Client: My target is a DUF1579 domain-containing protein from Ktedonosporobacter rubrisoli: MEKSENKFKRRKIVMALKGSWRNQYGSQLEITDESNGRIAGWFRSKVDGRIKGHEIAIVGVHQENLISFVLNGSPYTKFVVSWTGMLREGRIETLFTLVASERLTAEAEGAPARNQQLGPWEATTVGADVFERIS

My starting binder is a nanobody: QVQLQESGGGLVQPGGSLRLSCAASGSLSRINKVGWYRQPPGKQREWVATIFQNGATHYADSVKGRFAISRDNAKNTVYLQMNDLKPEDTAVYYCNAMLSLSESWGQGTQVTVSS

A model of the two together, with the target as the first chain:
């Protein structure tokens, strides 16, 4: 009875999205709530200058192992980022889209003025992020 | 931060060609987007071309059909082939890259199109 129940419970284990994750760039994702099909937590970039080191709130949704969440760069920078993907074999494999309304770095010389509008292929970045659990 | 180094600039006559290179530190395959920009004398820096990690390319109207952006992940280098060069193409050319959510710039290479 107990062995059968344990095997049955393992088959019914819902995806464990809560916890700490790190992507291939070293940035950290913390999922603090996954209840009721929702995602809440924070993201800390290892590599992005203006948000580097700051915990930025993320919110989103999930359906079992499918996940989508977003980040608002305010007040540090004028971008938004979305991730969409799935938990598979212990990794959250995502595609992300970043859209910025201003240049992300303020190079001292030659950089465009911050108040200039970015064209669509300047404003948008797409990429893949793979998050591995660290706790 | 990815380090970027442009090369291949120089003096060329109108109608000529140049190939610019943008060498990236680390693996280019990790870089999500690379763009070429140029700054003509006395003007603001302007976008020229973009190549995404999946190989998709986009061009400013002023260079479409004359310039081609490409990437070689094995050499960690992005190229800008510039054909049918005009005096208006005279500028310092910069490469720019997005690694994750981070933007980096190269230091630039001078292109001069003159008789």
């Amino acid at each position: 009875m107990e062995k059968s129940e344990n095997k049955f419970k393992r088959r019914k284990i819902v995806m464990a999205l809560k916890g700490s994750w790190r992507n291939q760039y070293g940035s950290q994702l913390e999922i603090t709530d996954e209840s009721n099909g929702r995602i809440a937590g924070w993201f800390r970039s290892k590599v992005d200058g203006r948000i580097k080191g700051h915990e930025i709130a993320i919110v989103g949704v999930h359906q079992e192992n499918l996940i989508s969440f977003v980040l608002n760069g305010s007040p540090y920078t004028k971008f938004v980022v979305s991730w969409t993907g799935m938990l598979r074999e212990g990794r959250i494999e995502t595609l992300f889209t970043l859209v910025a309304s201003e240049r992300l770095t303020a190079e001292a010389e030659g950089a465009p003025a911050r108040n200039q509008q970015l064209g669509p292929w300047e404003a948008t970045t797409v990429g893949a992020d793979v998050f591995e659990r660290i706790s | 931060q990815v380090q970027l180094q442009e090369s291949g600039g120089g003096l060329v006559q109108p109608g000529g060609s140049l190939r610019l290179s943008c060498a990236a530190s680390g693996s280019l395959s990790r870089i999500n987007k690379v763009g070429w920009y140029r700054q003509p004398p006395g003007k603001q820096r302007e976008w020229v071309a973009t190549i995404f990690q999946n190989g998709a390319t986009h061009y400013a109207d002023s260079v479409k059909g004359r310039f081609a952006i490409s990437r070689d992940n094995a050499k960690n280098t992005v190229y800008l082939q510039m054909n049918d060069l005009k005096p208006e193409d005279t500028a310092v050319y910069y490469c720019n890259a997005m690694l994750s959510l981070s933007e980096s710039w190269g230091q630039g290479t001078q292109v001069t199109v003159s008789s």

What is the site like?

Consultant: The binder's CDR3 loop places Leu101 in a hydrophobic pocket that includes target Phe43, Phe79, Val81, Phe96 and Leu98. CDR1 meets target Tyr25 and the stretch around Thr125, while CDR2 and the framework cover target Trp121. Numbering is sequential along each chain, with no antibody scheme. Every structure and binding effect we discuss is computed, not measured.

Client: Would the binder bind better or worse after swapping Leu101 to Ile?

Consultant: Far worse, by prediction. Leucine sits in the target's pocket, but the isoleucine variant has no reliable pose. Both are hydrophobic, so branching next to the backbone may be what spoils the fit.

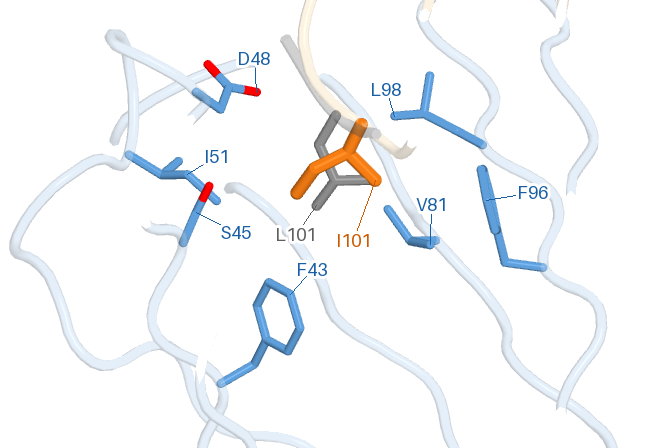
Binder Leu101 to Ile, old side chain gray and new orange, with target residues including Phe43, Val81 and Phe96 in blue. Only one of the repeated predictions is pictured each time, with dashes for its possible hydrogen bonds; the text goes by what most predictions agree on, which may be fewer bonds.

Client: Does Thr50 to Pro push affinity up or down?

Consultant: Down, in the model. Either residue only grazes target Trp121, but binder Lys33 stops packing against target Thr125. Proline may distort the backbone at the start of CDR2.

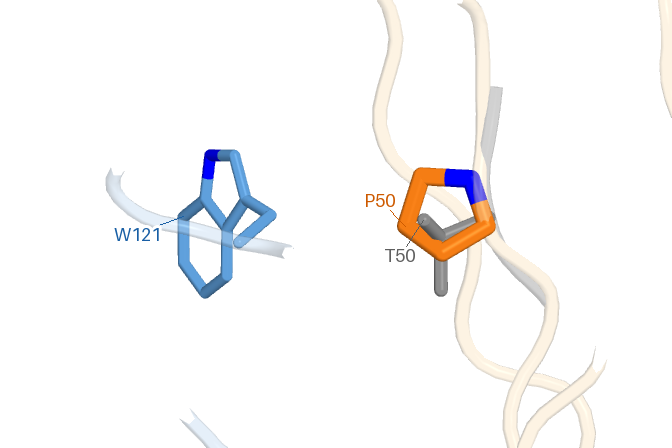
Binder Thr50 to Pro, beside target Trp121.

Client: Does Lys33 to Ile leave the target more firmly bound?

Consultant: No, far less firmly, the prediction says. This CDR1 lysine hydrogen-bonds to target Thr125 and the backbone of Glu122 and Thr124. Isoleucine's side chain cannot donate such bonds, which may be why the variant cannot be placed with confidence.

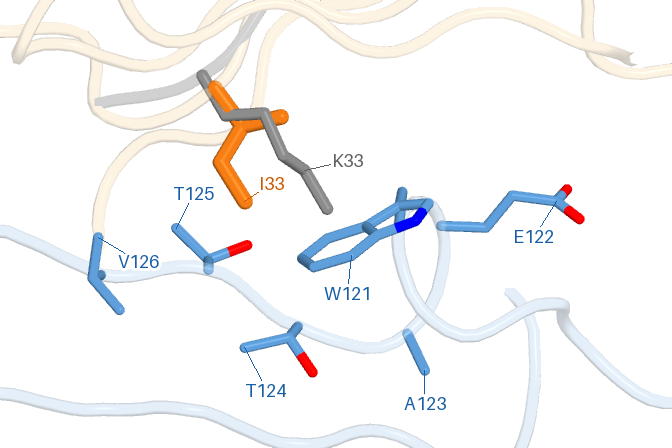
Binder Lys33 to Ile, laid onto the earlier design's pose, with target Trp121 through Val126.

Client: Is binding better or worse with Leu99 to Arg?

Consultant: Predicted to be better, making this the current lead. Both residues rest against target Tyr25, though arginine's flat, charged tip may suit the ring better. Elsewhere, binder Arg30, Met98 and Leu101 gain packing with target Gln24, Leu98 and Trp83, respectively.

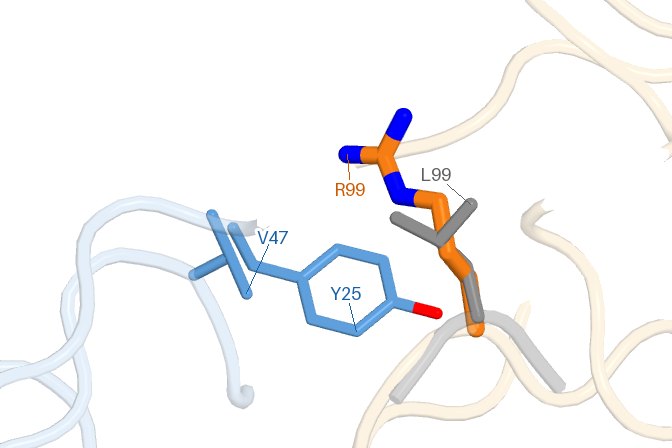
Binder Leu99 to Arg, with target Tyr25 and Val47.

Client: Which way does Ser100 to Val move affinity?

Consultant: Sharply down, as modelled. In the current lead, this CDR3 serine lies against target Tyr25 and hydrogen-bonds to Asp48. Valine yields no trustworthy pose, perhaps because it puts a branched, nonpolar group in a tight, partly polar spot.

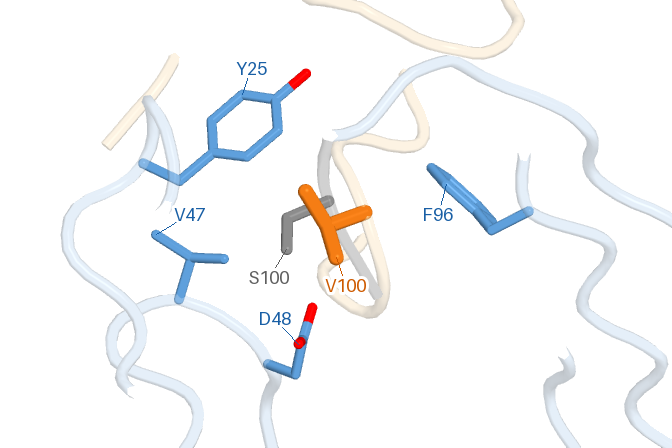
Binder Ser100 to Val, with target Tyr25, Val47, Asp48 and Phe96.

Client: Would Ser100 to Gly give a firmer hold?

Consultant: No, a weaker one is expected. Glycine loses the bond to target Asp48 and only brushes Tyr25. Binder Ser102 gains some packing, while Arg30 and Met98 lose some. Together with valine, this suggests the position suits a small side chain.

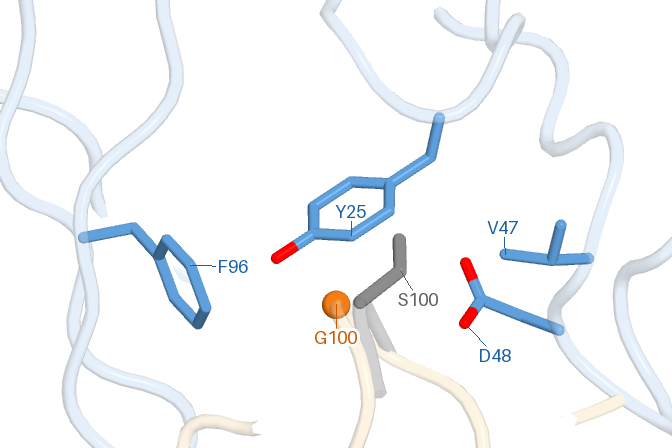
Binder Ser100 to Gly, with target Tyr25, Val47, Asp48 and Phe96.

Client: Would the binder do better or worse with its Glu103 swapped to Gln?

Consultant: Worse, by prediction. The CDR3 glutamate forms a salt bridge with target Arg103 and hydrogen-bonds to target Leu104 and Thr105. Glutamine hardly reaches the arginine, and binder Tyr37 also loses its bond there. Since the shapes are similar, charge probably matters.

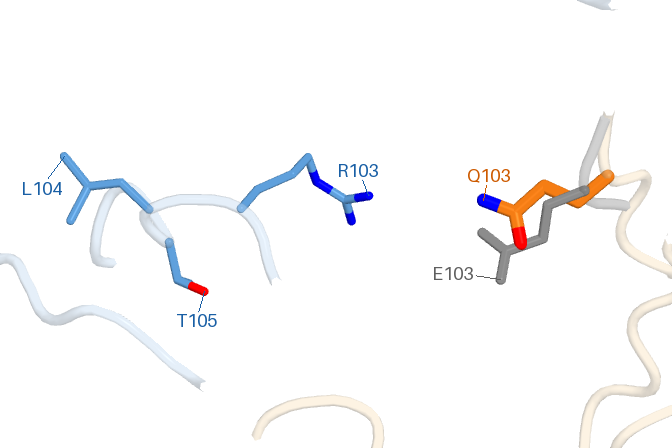
Binder Glu103 to Gln, with target Arg103, Leu104 and Thr105.

Client: Does Lys33 to Arg raise or lower affinity?

Consultant: Neither, it seems from the model, so lysine stays. Arginine keeps the hydrogen bonds to target Glu122, Thr124 and Thr125. It loses the one to target Trp121's backbone, where binder Thr50 gains a bond. Either long, positive donor appears to serve.

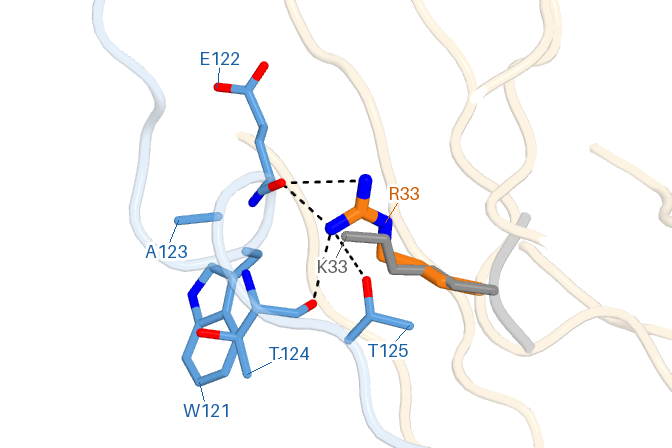
Binder Lys33 to Arg, with target Trp121 through Thr125.

Client: I'm curious whether Asn32 to Leu holds the target more firmly.

Consultant: No, much less firmly, as computed. Leucine keeps this CDR1 position's packing with target Thr125 and Gly127 and adds Phe96. Binder Arg45 gains a bond to target Gln116, and binder Arg30 loses packing with target Gln24. These contacts don't explain so large a drop.

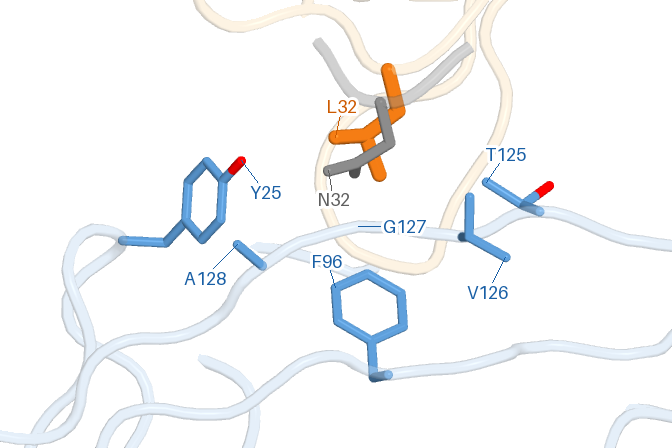
Binder Asn32 to Leu, with target residues including Tyr25, Phe96, Thr125 and Gly127.

Client: Better or worse after Arg99 to Ser?

Consultant: Worse, the model suggests. Arginine lies against target Tyr25, whereas serine only skims Tyr25 and Asp48. It is probably too short to cover the ring.

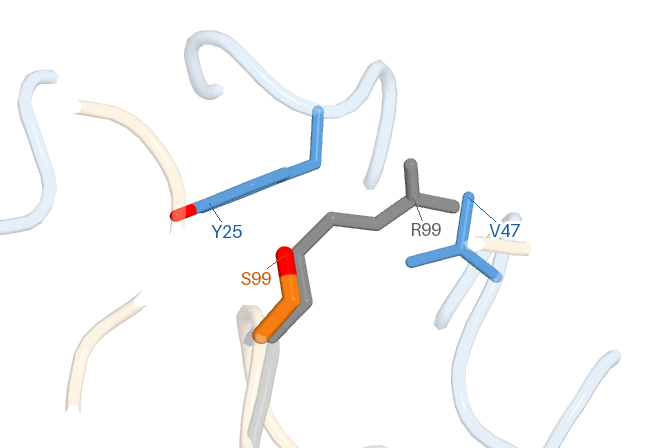
Binder Arg99 to Ser, with target Tyr25 and Val47.

Client: Does Thr50 to Tyr send affinity up or down?

Consultant: Up, by prediction, so Tyr50 joins Arg99 in the current lead. Threonine scarcely meets target Trp121, while tyrosine packs against both Trp121 and Glu122. Its ring plausibly fills space beside that helix. The gain comes despite some losses, including binder Ser100's bond to target Asp48, whose backbone now bonds to binder Ser102.

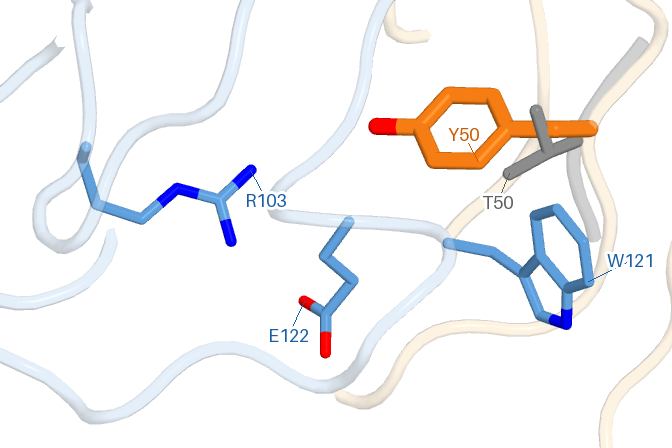
Binder Thr50 to Tyr, with target Arg103, Trp121 and Glu122.

Client: With Tyr50 in place, does returning Arg99 to Leu tighten the hold?

Consultant: No, the predicted hold is looser. Leucine still contacts target Tyr25, while neighbouring CDR3 contacts rearrange around target Val47 and Asp48. The preference for arginine over leucine persists in this new background.

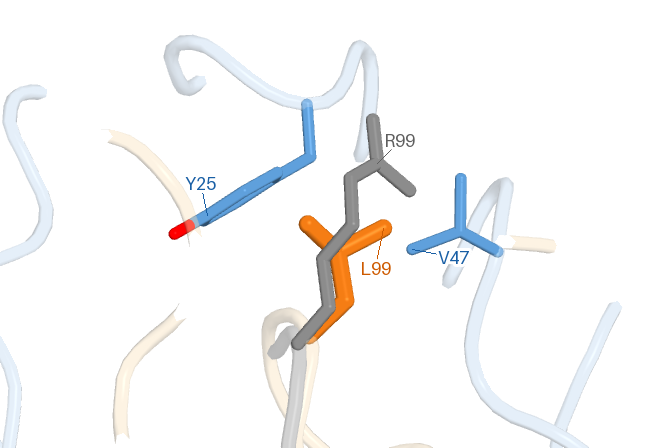
Binder Arg99 to Leu, with target Tyr25 and Val47.

Client: Would Leu101 to Trp bind better or worse?

Consultant: Neither, it is expected to be similar, so leucine stays. Tryptophan keeps the pocket contacts and adds target Asp48, Ile51, Trp83 and Phe96. However, binder Asn32, Ser100 and Ser102 each lose a contact, so accommodating its bulk may cancel the benefit.

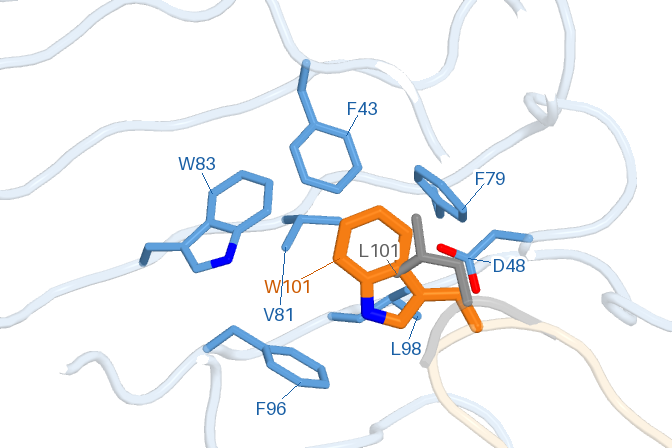
Binder Leu101 to Trp, with target residues including Phe43, Asp48, Trp83 and Phe96.

Client: In which direction does Ser102 to His push affinity?

Consultant: Far down, in the prediction. Histidine packs against target Val47 and Asp48 but gives up serine's hydrogen bond to the Asp48 backbone. A ring may be too bulky where CDR3 meets this target loop.

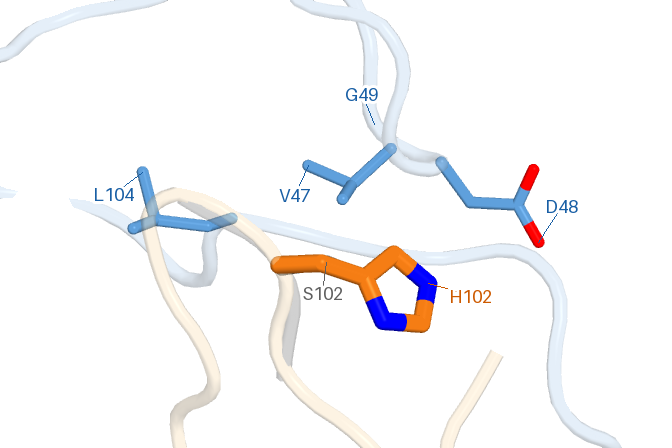
Binder Ser102 to His, with target Val47, Asp48, Gly49 and Leu104.

Client: Does Ser102 to Tyr grip more firmly than the current lead?

Consultant: No, far less firmly, as modelled. Serine bonds to the target's Asp48 backbone, while the tyrosine variant has no dependable pose from which to read contacts. Crowding would fit both this result and histidine's.

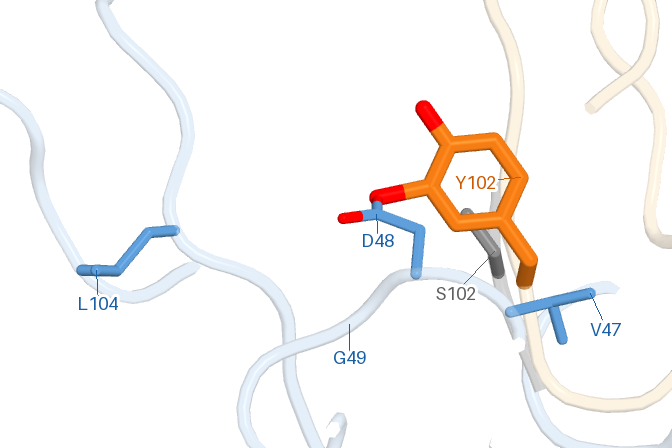
Binder Ser102 to Tyr, with target Val47, Asp48, Gly49 and Leu104.

Client: Is Arg99 to Tyr better or worse for binding?

Consultant: Neither, by prediction, and arginine is kept. Tyrosine also lies against target Tyr25, and binder Leu101 gains contact with target Phe96. A broad, flat group, which leucine and serine lack, may matter more here than charge.

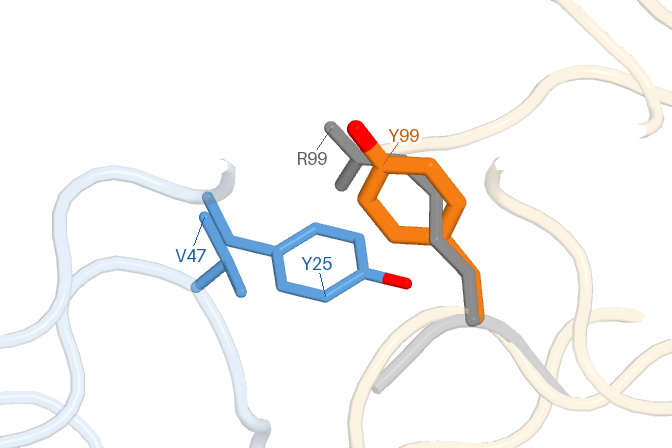
Binder Arg99 to Tyr, with target Tyr25 and Val47.

Client: What is your view of Leu101 to Phe, affinity up or down?

Consultant: Up, as computed, and Phe101 enters the current lead. It retains target Phe43, Phe79, Val81 and Leu98 and also reaches Ile51 and Trp83. Unlike tryptophan, it costs no contacts elsewhere, suggesting that it fills the pocket without displacing its neighbours.

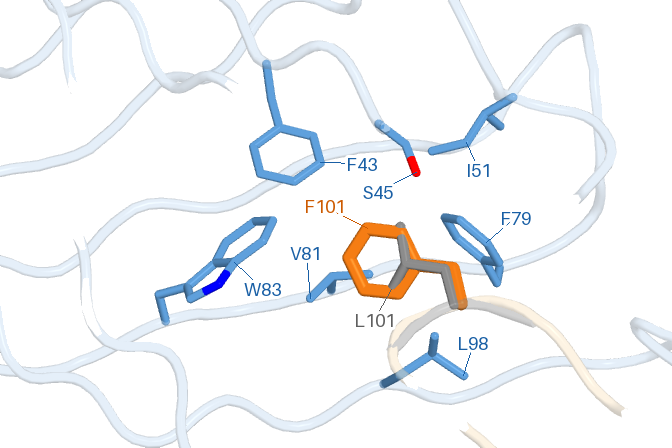
Binder Leu101 to Phe, with target residues including Phe43, Ile51, Phe79 and Trp83.

Client: Does Arg30 to Lys leave the target bound more firmly?

Consultant: No, about as firmly in the model, so arginine stays. Both CDR1 residues hydrogen-bond to target Gln24's backbone, lie against Tyr25 and bond to it through their own backbone. Lysine adds packing with Gln24, and binder Phe101 with target Phe96, without clear benefit.

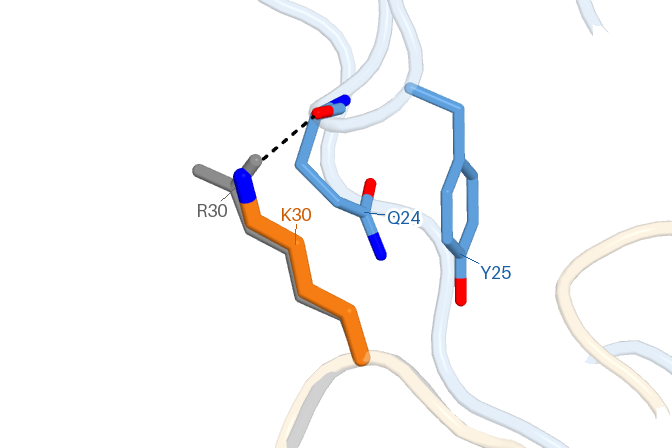
Binder Arg30 to Lys, with target Gln24 and Tyr25.

Client: Which design comes out best overall?

Consultant: The one combining Thr50 to Tyr, Leu99 to Arg and Leu101 to Phe. It is predicted to bind far better than the start, with a confidently modelled interface.

Its sequence is: QVQLQESGGGLVQPGGSLRLSCAASGSLSRINKVGWYRQPPGKQREWVAYIFQNGATHYADSVKGRFAISRDNAKNTVYLQMNDLKPEDTAVYYCNAMRSFSESWGQGTQVTVSS

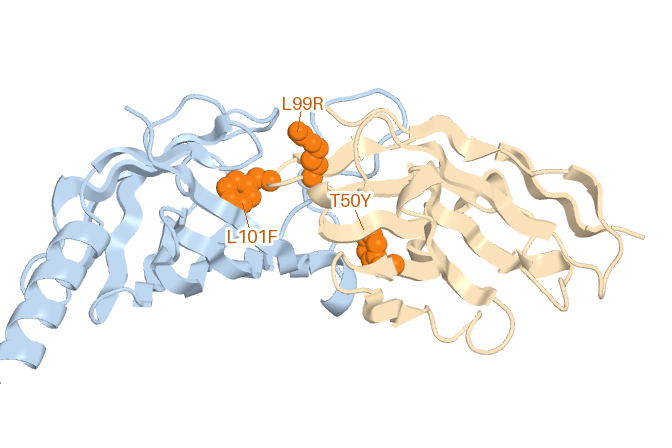
The whole final complex, target pale blue and binder pale orange, with side chains that differ from the start as orange spheres.

Client: So what does this target want from a binder?

Consultant: The predictions favor well-fitted packing in three places. Binder position 101 suits phenylalanine in the hydrophobic pocket, position 50 suits tyrosine against target Trp121 and Glu122, and position 99 suits arginine or tyrosine against target Tyr25.

Around these, they favor polar anchors on the binder: lysine or arginine at 33 for the backbone near target Thr124, either of those at 30 for target Gln24, and glutamate at 103 facing target Arg103. They also favor keeping binder Asn32 and the small serines at 100 and 102.

They argue against isoleucine at binder positions 33 and 101, leucine at 32, proline at 50, leucine or serine at 99, valine or glycine at 100, bulky rings at 102 and removing the charge at 103. Added bulk appears to help only where the target has room for it.